Designing a minibinder against DprA

The target is DNA-processing protein DprA from Campylobacterales, possibly a single domain of it.

Target sequence: MIDKIDFHIKELDSMKKYPKELFYIGNKNILQKRKVSIVGSRKPNLYSQKMTHLLSQGLAQRDIVVVSGAAIGVDSIAHKAAKAQNTIAVVANGLDIKYPAINKRLIEEIETKGLMLSSYKEGEKARNYSFVQF

Starting binder: MKDLLKILKELLGDVESPGSFFDNTIIIRDKDIPSDNPEDTYVEIKNGDKSVKMKLIDFEKLIKE

Predicted starting complex, target first:
Amino acid sequence: MIDKIDFHIKELDSMKKYPKELFYIGNKNILQKRKVSIVGSRKPNLYSQKMTHLLSQGLAQRDIVVVSGAAIGVDSIAHKAAKAQNTIAVVANGLDIKYPAINKRLIEEIETKGLMLSSYKEGEKARNYSFVQF
Amino acid sequence: MKDLLKILKELLGDVESPGSFFDNTIIIRDKDIPSDNPEDTYVEIKNGDKSVKMKLIDFEKLIKE
Repeated sequence: MIDKIDFHIKELDSMKKYPKELFYIGNKNILQKRKVSIVGSRKPNLYSQKMTHLLSQGLAQRDIVVVSGAAIGVDSIAHKAAKAQNTIAVVANGLDIKYPAINKRLIEEIETKGLMLSSYKEGEKARNYSFVQF
Repeated sequence: MKDLLKILKELLGDVESPGSFFDNTIIIRDKDIPSDNPEDTYVEIKNGDKSVKMKLIDFEKLIKE
């Protein structure tokens, strides 16, 4: 069930434009935890895949929320290695859209156990499906 | 993995963990040319204006100490 964040997230003040609305599905309480973002290549080599998994798993085991953008590659590996309950996905589309299709099951697990965030309204798509940094 | 958080703090300086998904970012990058060589993979670790970039294999050595 898509809902709206009703409190100010101070860490977003450094964005070029603070979103007027921020939507979520899942457990917004993990926003209180320490967070580290892991992002990277959409087609990582085997070594990159191994290290992404190791880093994400290590952070999650230390009660650090792993943040990524649900893209293929590094993002996907980071989410999976952290486990759904320990990860936030920030996406550039309305939360009614489960993109990319190959990640539909991963996205649904994050919706159930973790947190999905988007500044995009239902039905909207951005020009960029990568994790937005700032 | 030993003291991952301590190593991240050392690399980024006075890093805080403010609960922001923008302040502490690990970027894992391969070269644009396909390569299986670990020496061709880099990690960039960012917090605000601070940034450290190194070969991923060197970072692995640090976190396995």

All structures and outcomes here are computed predictions, untested by experiment.

1. Q: Binder Ser20 grazes target Glu11 and Lys35, and binder Phe59 rests on target Leu55. Do S20R and F59R leave the target bound more firmly? A: No, far less firmly, the prediction says. No reliable pose emerges. Putting a charge against greasy Leu55 may be costly, though either arginine could be responsible.

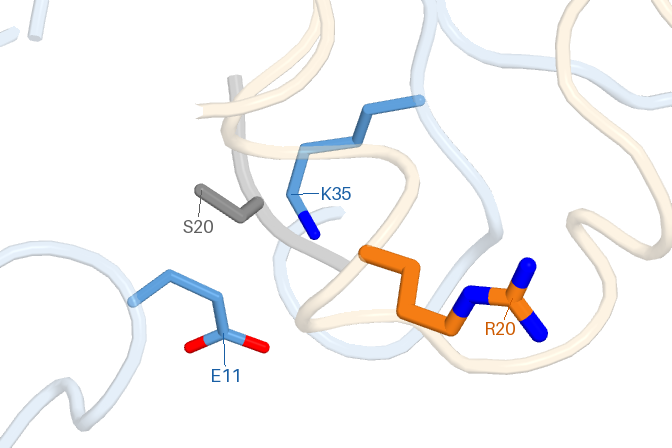
S20R near target Glu11 and Lys35, overlaid on the earlier pose, with the old side chain gray, the new one orange and target residues blue. Dashes in these pictures mark polar contacts in a single prediction; the text follows the consensus of the predictions, so the two can differ.

2. Q: Binder Asp30 hydrogen-bonds to target Asn45 and Ser48, while binder Leu56 touches target Tyr47 and Met51. How would binding shift with D30V and L56A? A: It would probably strengthen, and both edits carry forward. The pose moves, Val30 pairs backbone to backbone with target Val39, and Ala56 still reaches Tyr47 and Met51. Valine favors strands and alanine needs little room, so the pair may allow closer seating.

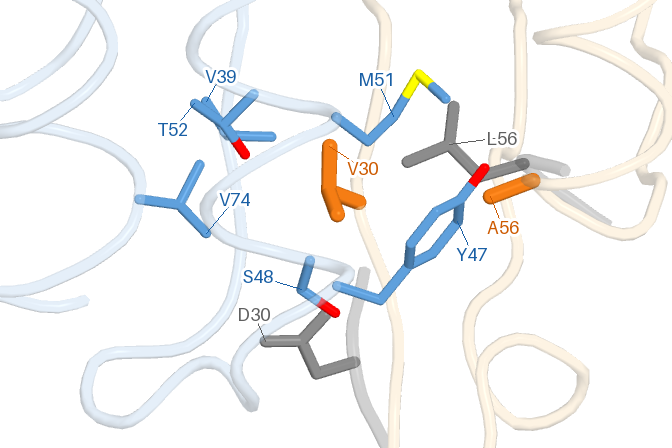
D30V and L56A in the new pose, with target Val39, Tyr47, Ser48 and Met51.

3. Q: Binder Leu4 lies against target Gly58 and Leu59; binder Pro18 has no lasting contact. Do L4Q and P18L make the binder stick better? A: No, predicted binding is much worse, with no dependable pose. Polar glutamine probably suits that nonpolar patch poorly, and losing proline may also loosen the binder's loop.

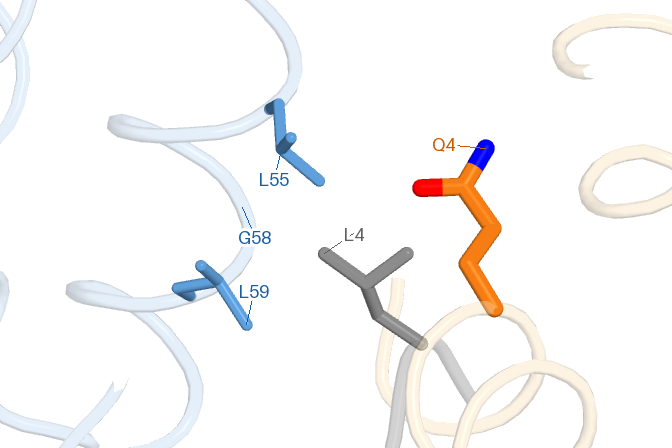
L4Q with target Leu55, Gly58 and Leu59.

4. Q: Binder Arg29 leans on target Val39, and binder Ile57 on target Tyr47. Tighter or looser binding after R29K and I57F? A: Much looser, as modelled. Lys29 keeps its contact, but Phe57 only brushes Tyr47 and binder Ala56 loses target Met51. The ring may fit poorly at this helix contact, although its effect is not isolated.

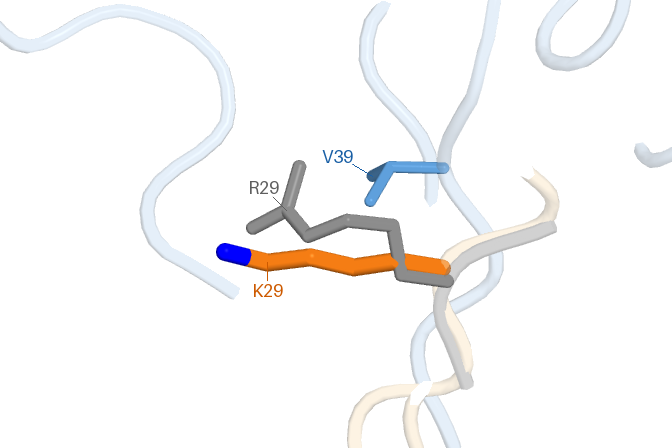
R29K with target Val39.

5. Q: Binder Leu5 touches target Ile64, and binder Phe22 touches target Glu11. Would you keep the L5E, F22Y variant or drop it? A: Either way; predicted binding is about the same, so the running best stands. Glu5 trades Ile64 for a salt bridge with target Arg34, while Tyr22 finds no stable partner. Gains and losses may cancel.

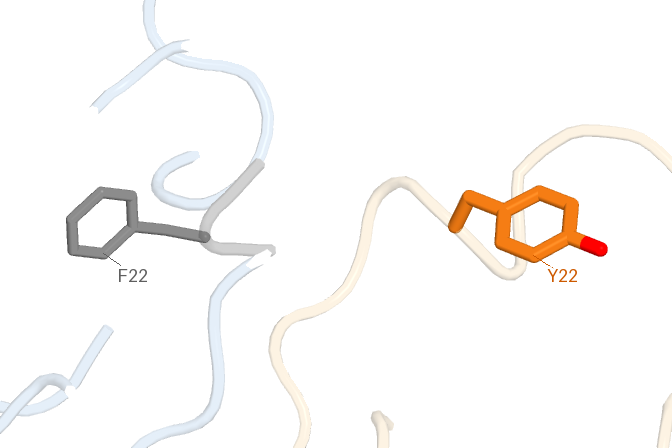
F22Y in the new pose, with no target residue near enough to draw.

6. Q: Binder Thr25 skims target Glu11, Lys35 and Ser37, and binder Lys31 skims target Ser48. How would T25I and K31S change engagement with the target? A: They strengthen predicted engagement, and both join the running best. Ile25 settles against target Glu11, Leu12 and Phe134, while Ser31 stays marginal. Added hydrophobic contact is a plausible reason, but serine may contribute too.

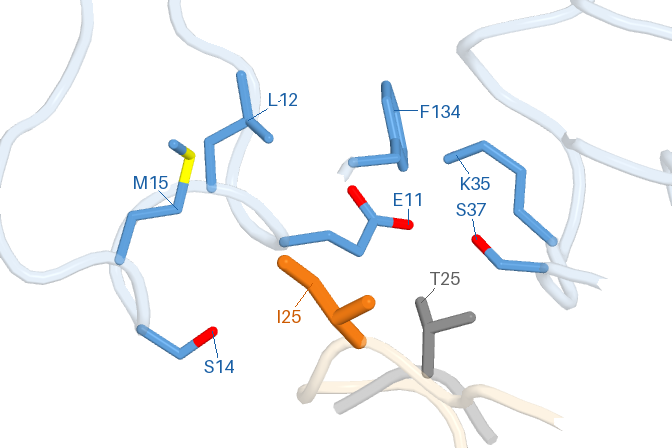
T25I with target Glu11, Leu12, Lys35, Ser37 and Phe134.

7. Q: Binder Leu5 contacts target Ile64; binder Ile26 sits on target Val36 and shares backbone hydrogen bonding with target Ser37. Do L5R and I26F give a firmer hold than the running best? A: No, the computed hold is less firm. Phe26 preserves those contacts, but Arg5 brings a positive charge close to target Arg34. Repulsion is a likely cause.

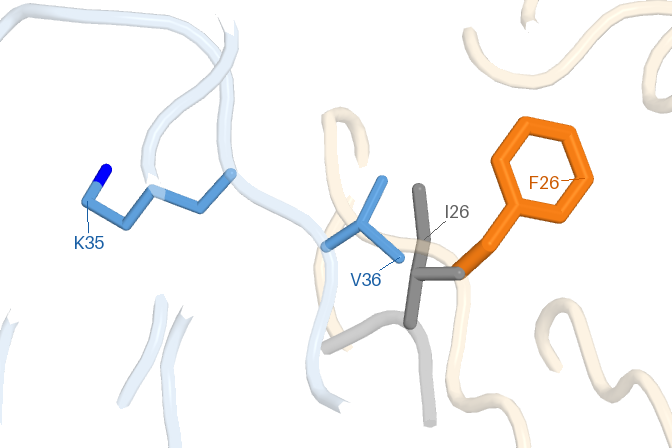
I26F with target Lys35 and Val36.

8. Q: Binder Leu4 reaches target Gly58, Leu59 and Arg62, and binder Arg29 meets target Val39. How would binding shift with L4V and R29K? A: It would likely weaken. Lys29 still meets Val39, but Val4 retains only Leu59. Valine may be too short here, and it is less suited to a helix than leucine.

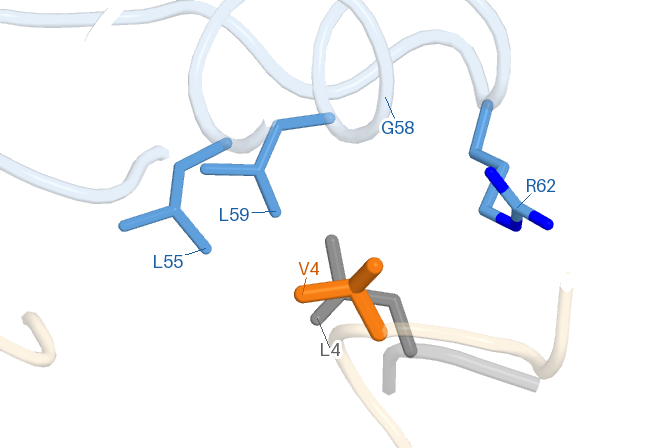
L4V with target Leu55, Gly58, Leu59 and Arg62.

9. Q: Binder Ile27 rests on target Ser37, and binder Ala56 on target Tyr47 and Met51. Do I27Y and A56W improve sticking? A: No, they make predicted binding far worse. Tyr27 adds target Gln133 and Phe134, while Trp56 swaps Tyr47 for target Leu54. Despite the new contacts, either ring may disturb the fit, and binder Met1 loses its hydrogen bond to target Arg62.

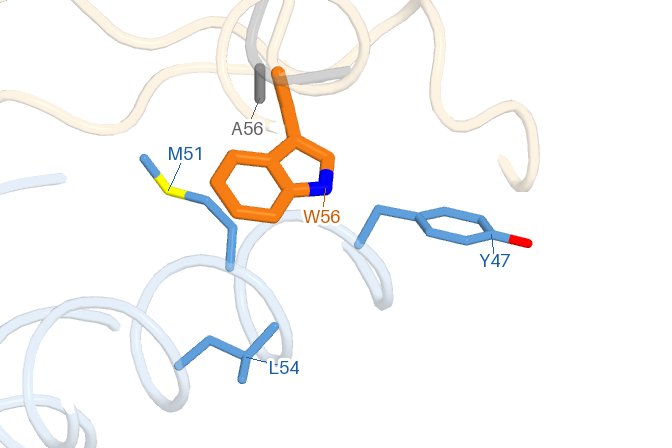
A56W with target Tyr47, Met51 and Leu54.

10. Q: Binder Leu5 lies on target Ile64, and binder Ala56 on target Tyr47 and Met51. Tighter or looser after L5Y and A56Y? A: Far looser, by prediction. Tyr5 adds target Arg34 and Val36, and Tyr56 keeps both partners, so these contacts do not explain the drop. Together with A56W, the result suggests that position 56 tolerates large rings poorly.

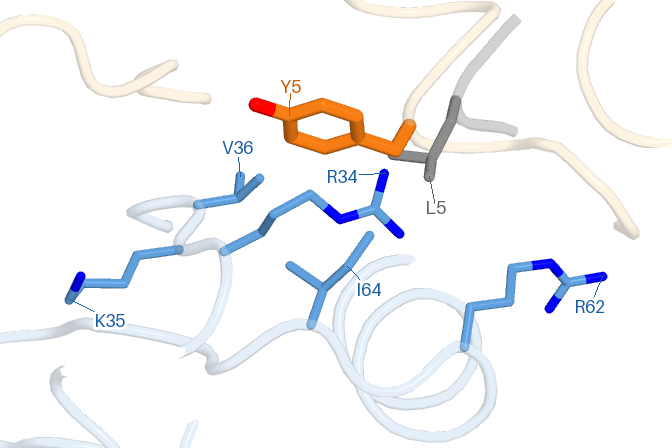
L5Y with target Arg34, Val36 and Ile64.

11. Q: Binder Asp3 grazes target Arg62. Binder Glu60 hydrogen-bonds to target Tyr47, touches Met51 and forms a salt bridge with Lys50. Keep or drop the D3W, E60Q variant? A: Drop it; predicted binding suffers. Trp3 lies against Arg62, but the backbone of binder Met1 and Lys2 stops bonding to that arginine. Neutral Gln60 keeps the Tyr47 bond without the salt bridge. Both edits remove an acid near a positive target residue, which may explain the loss.

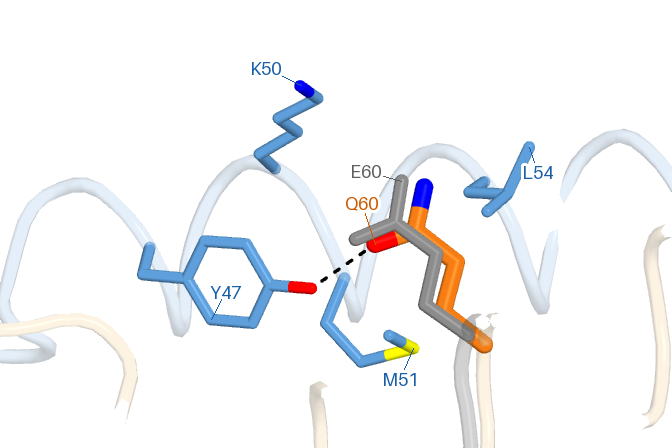
E60Q with target Tyr47, Lys50, Met51 and Leu54.

12. Q: Binder Ile26 meets target Val36 and the Ser37 backbone. Binder Thr41 hydrogen-bonds to target Asn45 and Ser48 and touches Tyr47. How would I26F and T41V change engagement? A: They strengthen it in the model, and both carry forward. Phe26 keeps the same partners, while Val41 gives up the hydrogen bonds but stays against Tyr47 and Ser48. The pose shifts, bringing binder Leu4 onto target Leu55. A methyl replacing threonine's hydroxyl may suit the spot beside the Tyr47 ring, though neither edit is tested alone.

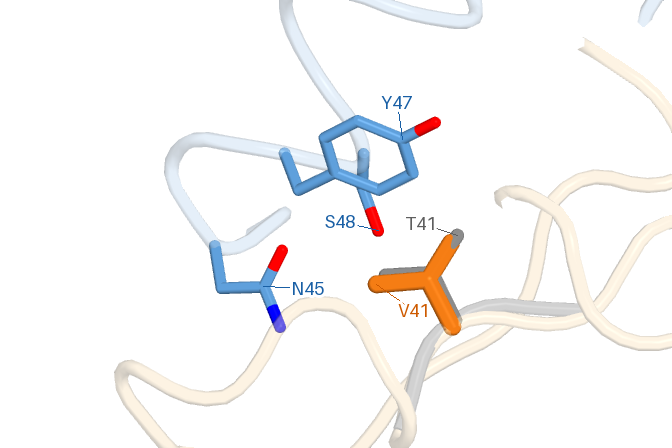
T41V with target Asn45, Tyr47 and Ser48.

13. Q: Binder Asp23 sits at the fringe of target Met15, Lys16, Lys17 and Phe134, and binder Arg29 lies on target Val39. Do D23T and R29K leave the target more firmly bound? A: No, less firmly, as computed. Thr23 just brushes target Glu11, and Lys29 keeps Val39. Aspartate's attraction to the nearby lysines may be missed, but R29K could also cost something.

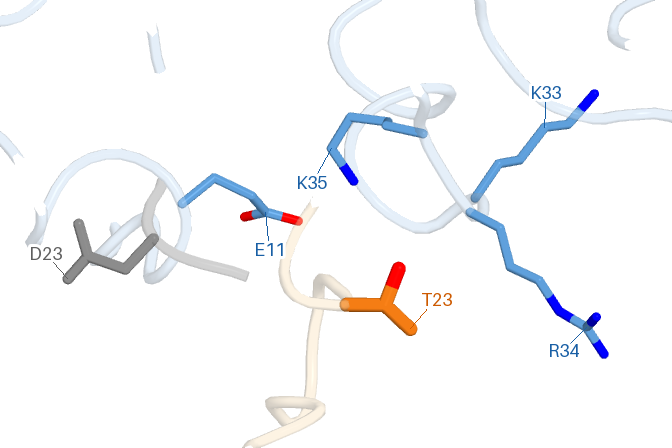
D23T in the new pose, with target Glu11, Lys33, Arg34 and Lys35.

14. Q: Binder Asp3 now rests against target Arg62, and binder Asp23 is near target Lys16 and Lys17. How would binding shift with D3M and D23M? A: It would probably weaken sharply. Met3 has no lasting partner, Met23 meets target Glu11, and the pose moves, breaking binder Asp14's salt bridge to target Arg34. Again, removing acids near positive residues seems costly.

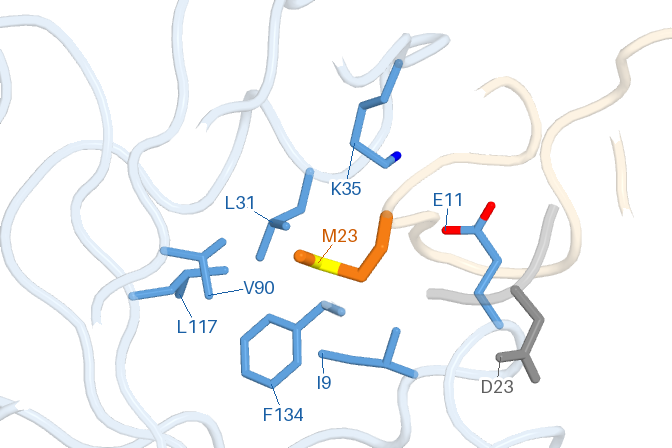
D23M in the new pose, with target Glu11, Leu31, Lys35 and Phe134.

15. Q: Binder Phe22 now nestles among target Phe7, Leu12, Met15, Leu22 and Phe134, while binder Asp23 lies near target Lys16 and Lys17. Do F22P and D23T make the binder stick better? A: No, predicted binding is far worse. The pose shifts, Thr23 meets target Glu11, and Pro22 holds no stable contact. Proline probably cannot fill this hydrophobic pocket and may distort the loop.

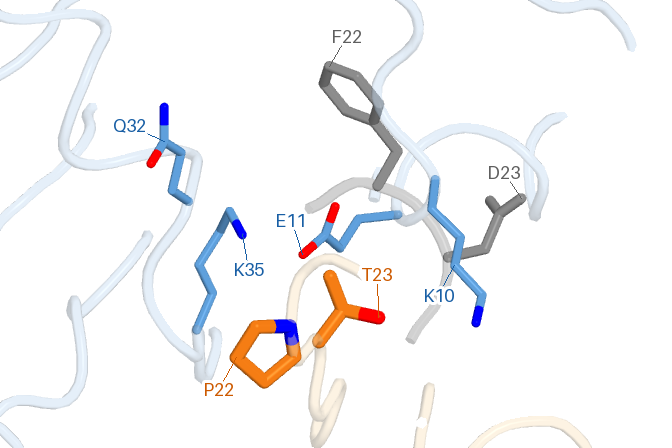
F22P and D23T in the new pose, with target Lys10, Glu11, Gln32 and Lys35.

16. Q: Binder Ser20 skims target Glu11, Ser14, Met15 and Lys35, and binder Phe22 occupies the pocket by target Phe134. Tighter or looser after S20N and F22P? A: Much looser, the model predicts. In a shifted pose, Asn20 has no lasting contact and Pro22 only grazes target Arg34. The large drop in both F22P variants points toward that edit as the likely cause.

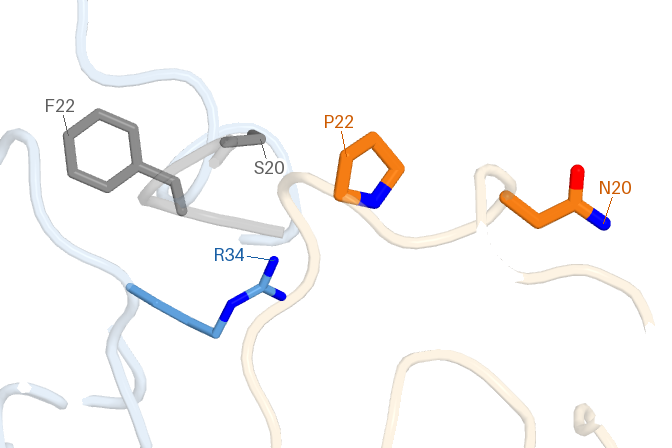
F22P and S20N in the new pose, with target Arg34.

The best design overall is variant 12, carrying T25I, I26F, D30V, K31S, T41V and L56A. It is predicted to bind far better than the start, with a confidently modelled interface.

Final binder: MKDLLKILKELLGDVESPGSFFDNIFIIRVSDIPSDNPEDVYVEIKNGDKSVKMKAIDFEKLIKE

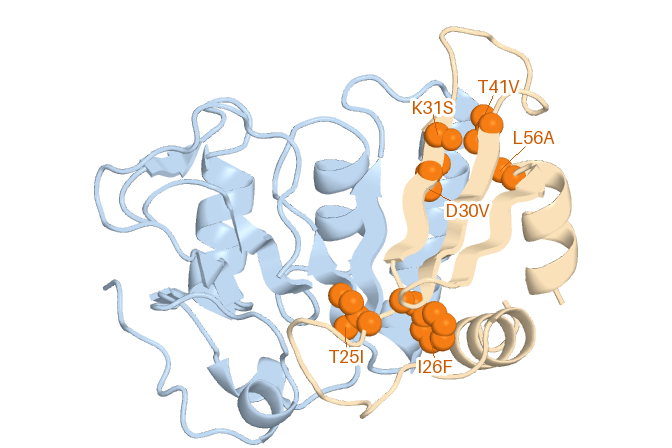
The final complex, with the target pale blue, the binder pale orange and the changed side chains as orange spheres.

What does this target want? The predictions favor a binder that pairs its backbone with target Ser37 and Val39 through Phe26, Ile28 and Val30, flanked by hydrophobic anchors. Binder Phe21 contacts target Leu31, Val90 and Leu117, Phe22 fills the pocket around target Leu12 and Phe134, and Leu4 and Phe59 cover target Leu55. Against target Tyr47, compact nonpolar residues are favored: binder Val41, Ala56 and Ile57. Acids appear to suit the positive rim, with binder Asp3 by target Arg62, Asp14 by Arg34, Asp23 near Lys16 and Lys17, and Glu60 by Lys50.

The predictions disfavor losing those acids, and they disfavor a shorter or polar residue at binder position 4, arginine at 5 or 59, proline at 22 and large rings at 56. Because every variant pairs edits, each single-position preference remains an inference.